# Minibinder design review: a Zymomonas mobilis receiver protein

The target was the response regulator receiver protein from Zymomonas mobilis.

Target sequence: MASRILIVEDNELNLKLFCDLLRAHNFEVEPVRDGRGMLERAQNFMPELIIMDIQLPHVSGLELITQLKKTERLCHIPVMAVTAYAAPEDEQKIRQAGATSYIAKPISVIRFLEAVKALI

Starting binder sequence: VERFLRRLRRGIRRLRRRSGSEEEFARRANRLAREHIRRFAEARRGGSSADRFELAQMRMAIANIADEALLEERRRRAQ

The predicted pose of the binder on its target:
Amino acid sequence: MASRILIVEDNELNLKLFCDLLRAHNFEVEPVRDGRGMLERAQNFMPELIIMDIQLPHVSGLELITQLKKTERLCHIPVMAVTAYAAPEDEQKIRQAGATSYIAKPISVIRFLEAVKALI
Amino acid sequence: VERFLRRLRRGIRRLRRRSGSEEEFARRANRLAREHIRRFAEARRGGSSADRFELAQMRMAIANIADEALLEERRRRAQ
């Protein structure tokens, strides 16, 4: 039975790449382009890992993580944040929002897969 | 690989000057990135698992360049 991963990414190019990569490693993937509907999508899919791009249009990825951790059915799901900002204060904000881990851009294939596997 | 990625970066910089909106810039940058991916993939047609992994690495590198440029454009327009 394949582990379920929900990934939030507004850029179609990035989203297709991540989905293709994860599916090639036998994960079941739910792609989400619009963060505003993510909580409903997650409750319907019940992922074992959520990958969250922090820099989203219209909504804060940090706020979405906070909302996930306040949602009873979802609060125990590990969240891996993807961020363009690697400064220590950015990492602190990401962890304070409830992220289990983070990966900074630019992303490597090996680091991405290692980080996913460490959380599932 | 460095020359290939440098050409992509140059092309994206030119698109920034020619694009009127963030959305238009994003569409054009992603189209250019997809073209670069296609050309790289054609050179590896019929590939082994090692070729597929190398393609994934190149797709990631190309995506990182496009994403960085888009994020920078968003910051500029927000100021």

All structures and binding effects here were computed rather than measured, and may be mistaken.

## Helix 3 and the surface around target Leu17

The first variant combined A63P, L71I and R74Q in the binder's helix 3. Ala63 had grazed target Leu13, Asn14 and Leu17, Leu71 had rested against target Gln55, and Arg74 had brushed target Asp10, Gln55 and Pro57. The variant was predicted to fall far short of the starting design. It could not be placed reliably on the target. Proline disrupts helices and was the likeliest cause, though it was not tested alone.

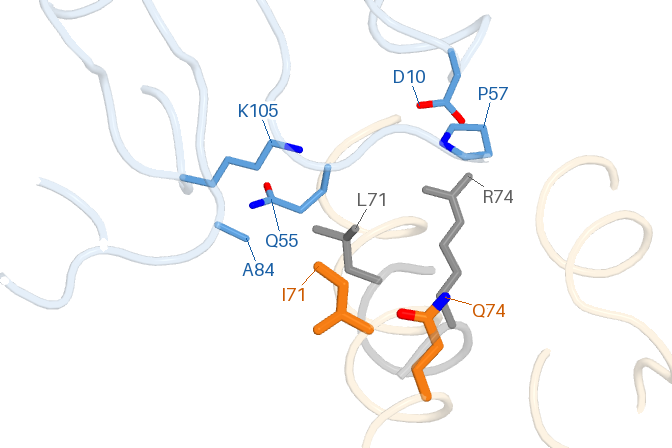
L71I and R74Q laid onto the earlier pose near target Asp10, Gln55 and Pro57, with old side chains gray, new ones orange and target residues blue. In every panel, a dashed line is a polar contact in that particular model; the discussion ignores those that don't recur across predictions.

A63L, on its own, replaced the same lightly touching alanine. Its annotation was a predicted gain in affinity, and it became the working design. Leu63 settled against target Leu13, Asn14 and Leu17, probably filling a largely hydrophobic space that alanine left open. Binder Arg34 also reached target Leu13, while binder Arg59 came near the like charge of target Lys16.

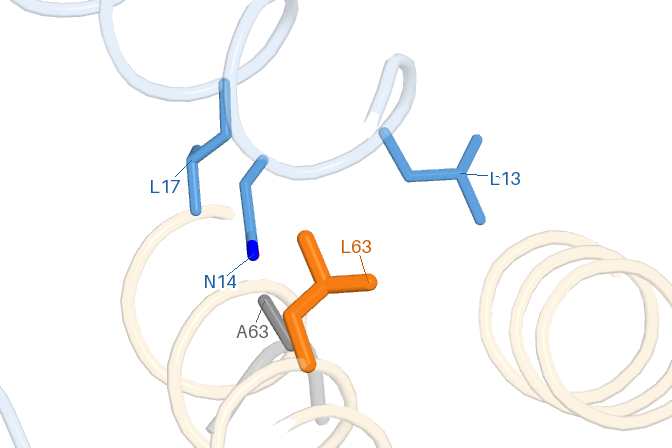
A63L with target Leu13, Asn14 and Leu17.

R59H, M60L and D67Q came next. Binder Arg59 had lain against target Leu17 and formed a salt bridge with Asp20, Met60 had covered target Leu17, Phe18 and Ile107 through Val109, and Asp67 had paired with target Lys105. Frankly, the prediction looked like a large step backward. No dependable pose emerged, possibly because both salt-bridging charges were removed at once.

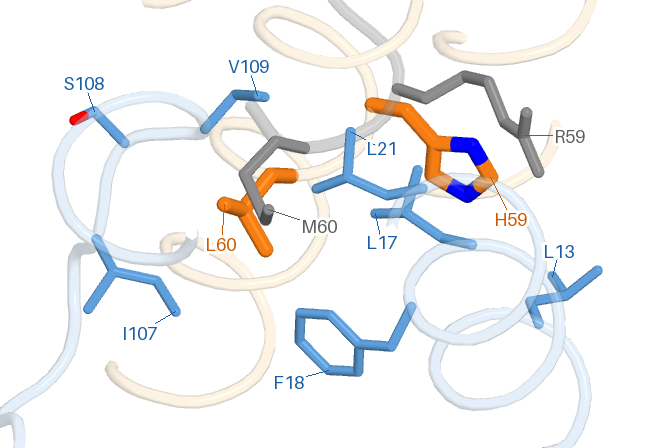
M60L and R59H with target Leu17, Phe18, Leu21 and Ile107 through Val109.

Q57E changed a binder glutamine that leaned on target Val109. It was predicted to perform like the working design and was not kept. Glu57 held the same contact, suggesting that the added charge mattered little there.

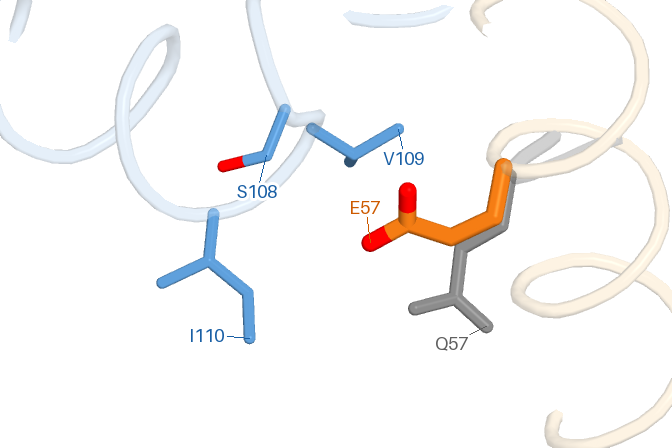
Q57E with target Ser108, Val109 and Ile110.

Another variant joined H36F, A56F and M60F. Binder His36 had no lasting target contact, Ala56 had skimmed target Leu17, Leu21 and Val109, and Met60 had occupied the patch around target Phe18. The computed effect was strongly affinity-enhancing, and all three replacements entered the working design. Phe56 spread over target Leu17, Asp20, Leu21 and Ala24. Phe60 retained most of methionine's partners and added target Leu21 and Phe112, while Phe36 stayed off the interface. The rings at 56 and 60 probably buried this hydrophobic surface more fully, although no replacement was isolated.

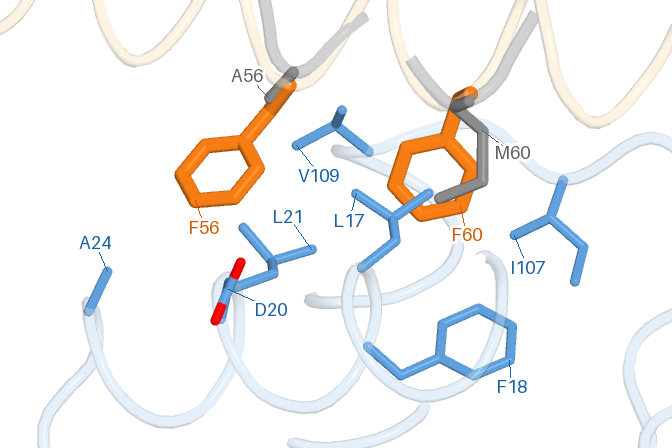
M60F and A56F with target Leu17, Phe18, Asp20, Leu21, Ala24, Ile107 and Val109.

## The interface core, its rim and outlying positions

S49P, A66L and R74K changed binder residues that had no persistent target contact in the working design. In the model this looked like an improvement, and the set was carried forward. Leu66 just reached target Asn11 and Leu13, Pro49 and Lys74 remained clear, and binder Asn30 lost a contact with target Leu13. These small shifts did not readily explain the gain.

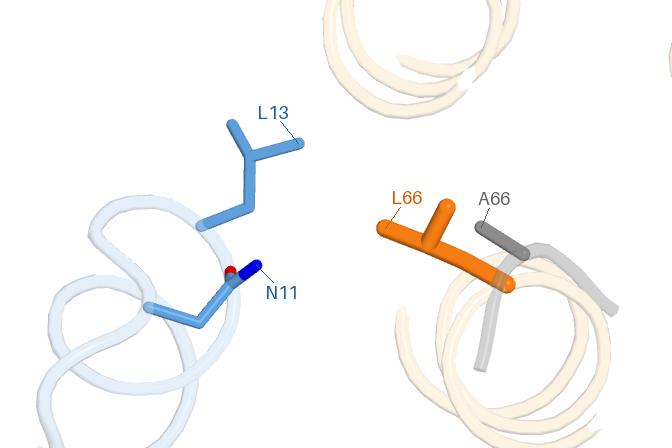
A66L with target Asn11 and Leu13.

A33V, R59M and L71G were assessed together. Binder Ala33 had brushed target Leu13, Arg59 had lain along target Leu17 and paired with Asp20, and Leu71 now rested on target Tyr85. The variant was predicted to underperform the working design by a wide margin. Val33 still only brushed Leu13, Met59 kept Leu17 but lost Asp20, and Gly71 let go of Tyr85. The missing salt bridge and a helix-weakening glycine were both plausible causes.

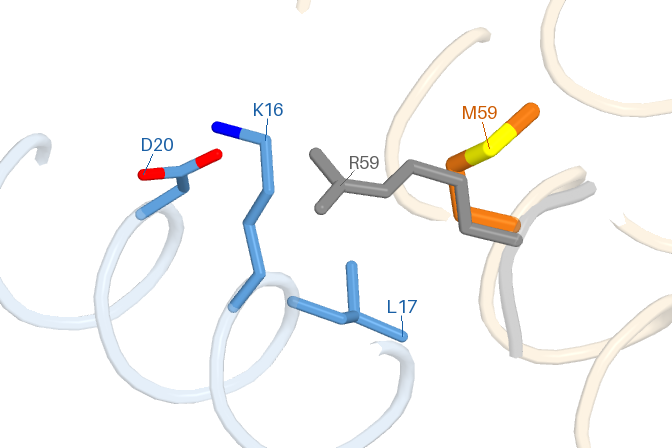
R59M with target Lys16, Leu17 and Asp20.

The next replacements were N30F, F60R and N64Y. Binder Asn30 had hydrogen-bonded to target Asn11, Phe60 had filled the hydrophobic patch, and Asn64 had contacted target Pro106 and hydrogen-bonded to the Ile107 backbone. The prediction was sharply affinity-reducing. The binding arrangement became uncertain, as might follow from putting a charge into a nonpolar patch while removing both asparagines.

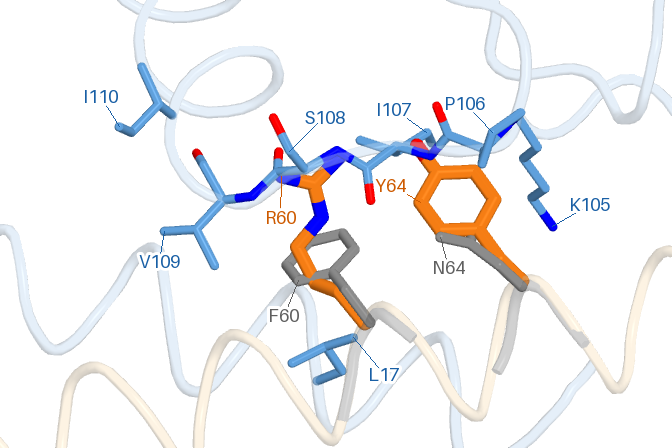
F60R and N64Y laid onto the earlier pose, with target Leu17 and Lys105 through Ile110.

S19A altered a binder loop residue that did not engage the target. Its computed effect looked like a wash, and Ser19 was retained. Alanine made no contact either, consistent with a position remote from the interface.

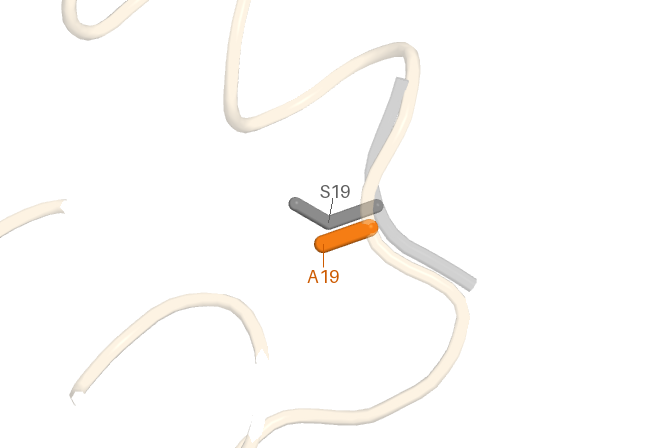
S19A, with no target residue close enough to be shown.

R59I and L71H revisited the binder arginine that paired with target Asp20 and the leucine against target Tyr85. The variant was expected to bind far less well than the working design. His71 stayed against Tyr85 and added a hydrogen bond to it, whereas Ile59 touched only target Leu17. Losing the Asp20 salt bridge probably cost more than the new bond returned.

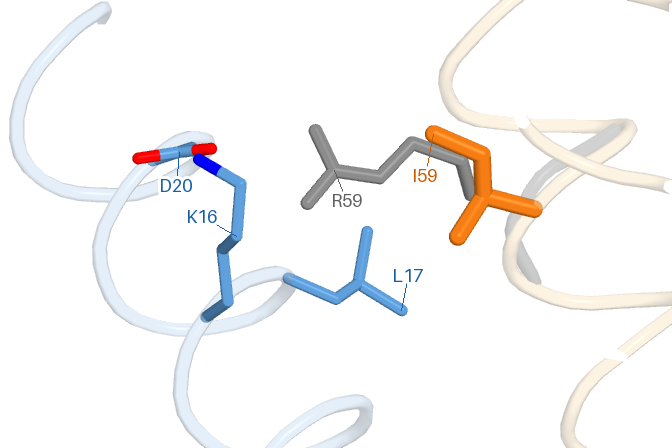
R59I with target Lys16, Leu17 and Asp20.

F56L, N64Y and R75Y followed. Binder Phe56 had covered target Leu17, Asp20, Leu21 and Ala24, Asn64 had bonded to the target's Ile107 backbone, and Arg75 had grazed target Tyr85. A large drop in affinity was predicted. Leu56 made only glancing contacts, Tyr64 lay against target Lys105 and Pro106 without the backbone bond, and Tyr75 still only grazed Tyr85. Binder Phe60 also lost target Phe112, and Asp67 fitted less closely against Lys105, suggesting a broadly loosened interface.

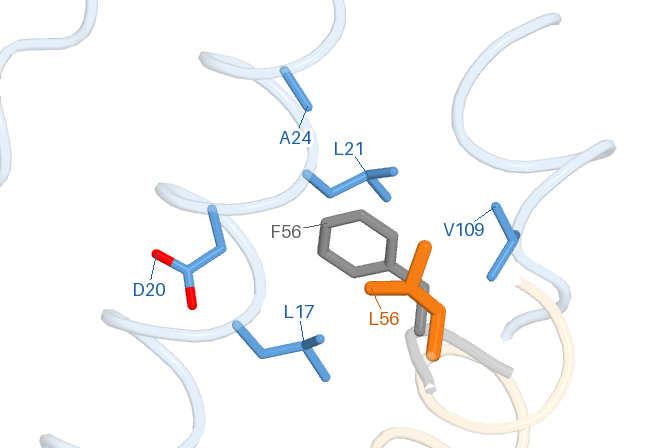
F56L with target Leu17, Asp20, Leu21, Ala24 and Val109.

V1S and R44L changed the binder's N-terminus and a helix 2 position, neither in sustained contact with the target. The prediction looked like a step forward, and both joined the working design. Neither new residue engaged the target, so the contacts offered no explanation.

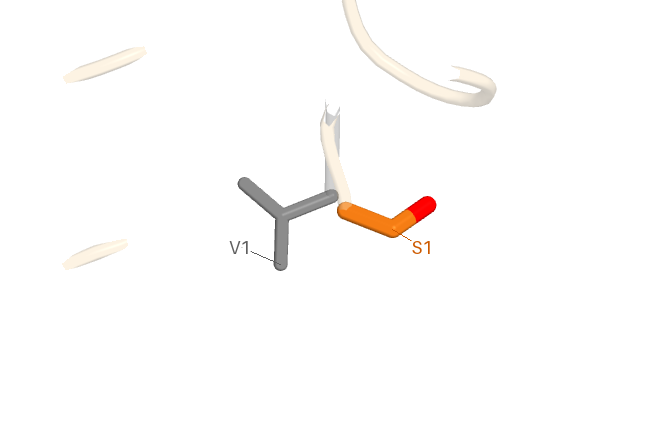
V1S, with no target residue near enough to be drawn.

## Around target Leu13 and its polar neighbours

N30R, L63Q and D67Q were made together. Binder Asn30 had bonded to target Asn11, Leu63 had nestled against target Leu13, Asn14 and Leu17, and Asp67 had made a hydrogen bond to target Asn14 and a salt bridge to Lys105. The variant was predicted to trail the working design badly. It had no trustworthy pose, perhaps because a hydrophobic contact turned polar as the charge pair disappeared.

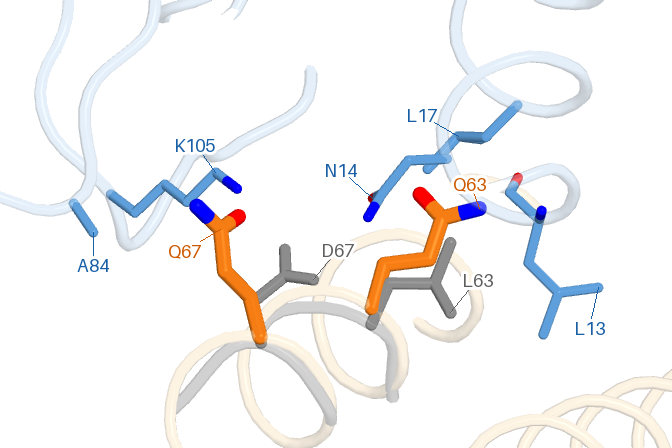
L63Q and D67Q laid onto the earlier pose, with target Leu13, Asn14, Leu17 and Lys105.

R59L, L63D and R75Y replaced the binder's partner for target Asp20, its leucine beside target Leu13 and Leu17, and its light contact with target Tyr85. The computed effect was heavily affinity-reducing. The model did not settle on a reliable complex. Burying aspartate among leucines would be costly, and losing the Asp20 salt bridge probably compounded it.

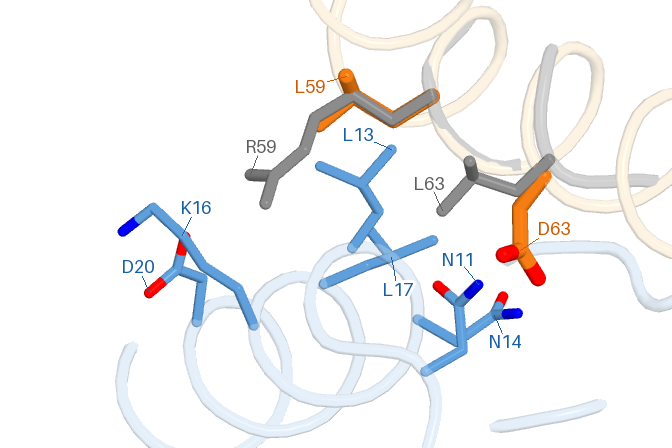
L63D and R59L laid onto the earlier pose, with target Leu13, Asn14, Leu17 and Asp20.

A33Y and R34D lay in helix 2. Binder Ala33 had skimmed target Leu13, while Arg34 had rested on it and formed a salt bridge with target Glu12. This looked like a major predicted setback. Tyr33 and binder Asn30 gained contact with Leu13, but Asp34 scarcely reached it and the salt bridge vanished. Asn30 also lost its bond to target Asn11, and binder Asp67 sat less snugly against target Lys105. Placing an acid near Glu12 probably contributed.

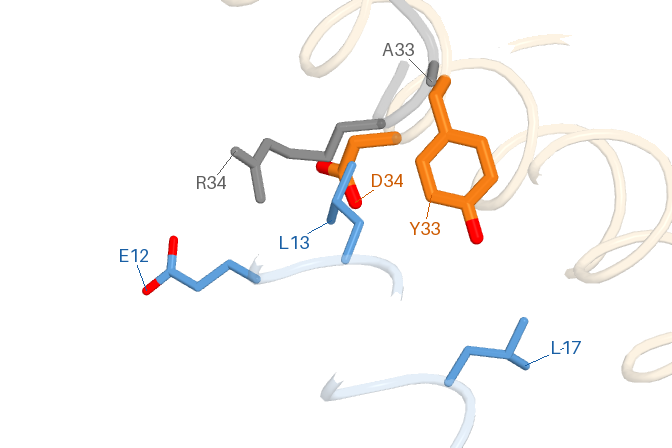
R34D and A33Y with target Glu12, Leu13 and Leu17.

A further variant carried N30K, F56L and D67E. Binder Asn30 had bonded to target Asn11, Phe56 had spanned the surface from target Leu17 to Ala24, and Asp67 had engaged target Asn14 and Lys105. It was predicted to perform far below the working design. Lys30 traded Asn11 for a salt bridge with target Glu12, and Glu67 kept aspartate's partners while adding a bond to Asn11. However, Leu56 held only target Leu21, and binder Phe53 lost target Ile110. The extra polar contacts apparently could not offset the reduced hydrophobic coverage.

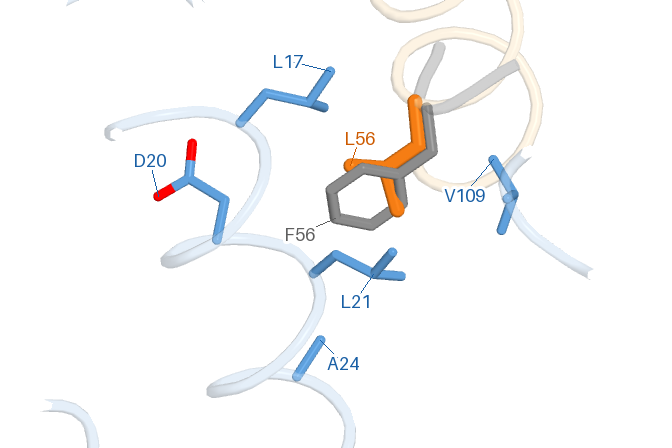
F56L with target Leu17, Asp20, Leu21, Ala24 and Val109.

Q57L and L70E changed binder residues that lightly touched target Val109 and Asn11, respectively. The annotation was a large predicted loss of affinity. Leu57 sat more firmly on Val109, and Glu70 made no lasting contact. These modest changes did not account for so large a decline.

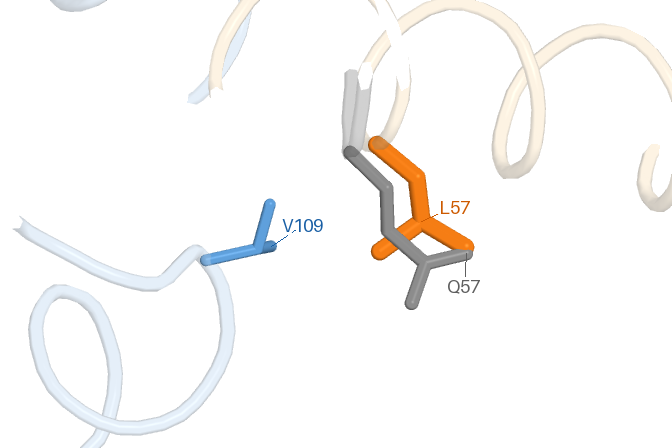
Q57L with target Val109.

## What the target wants from a binder

The best design overall carried V1S, H36F, R44L, S49P, A56F, M60F, L63 in place of alanine (A63L), A66L and R74K. It was predicted to bind far better than the start, with a confidently modelled interface.

Final binder sequence: SERFLRRLRRGIRRLRRRSGSEEEFARRANRLAREFIRRFAEALRGGSPADRFELFQMRFAILNILDEALLEEKRRRAQ

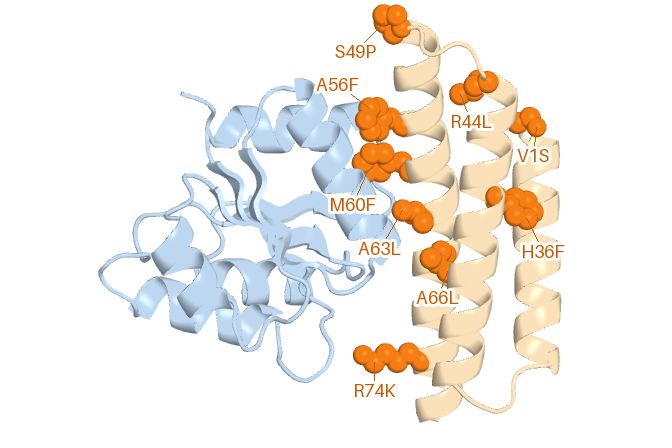
The whole final complex, with the target pale blue, the binder pale orange and side chains that differ from the start as orange spheres.

The predictions favored a hydrophobic face on binder helix 3. Phe56 covered target Leu17, Leu21 and Ala24, Phe60 reached target Phe18, Ile107, Val109 and Phe112, and Phe53 lay on target Val109 and Ile110. Leucine at 63, against target Leu13 and Leu17, was the only gain traced to a single replacement.

Around that core, they favored complementary charges: binder Arg34 with target Glu12, Arg59 with target Asp20, and Asp67 with target Lys105. Asparagines at 30 and 64 supplied hydrogen bonds to target Asn11 and the Ile107 backbone.

The predictions argued against leucine at 56, leucine or arginine at 60, proline or polar residues at 63, and losing those salt bridges or asparagines. Each of these warnings came from combined replacements, so individual blame remained an inference.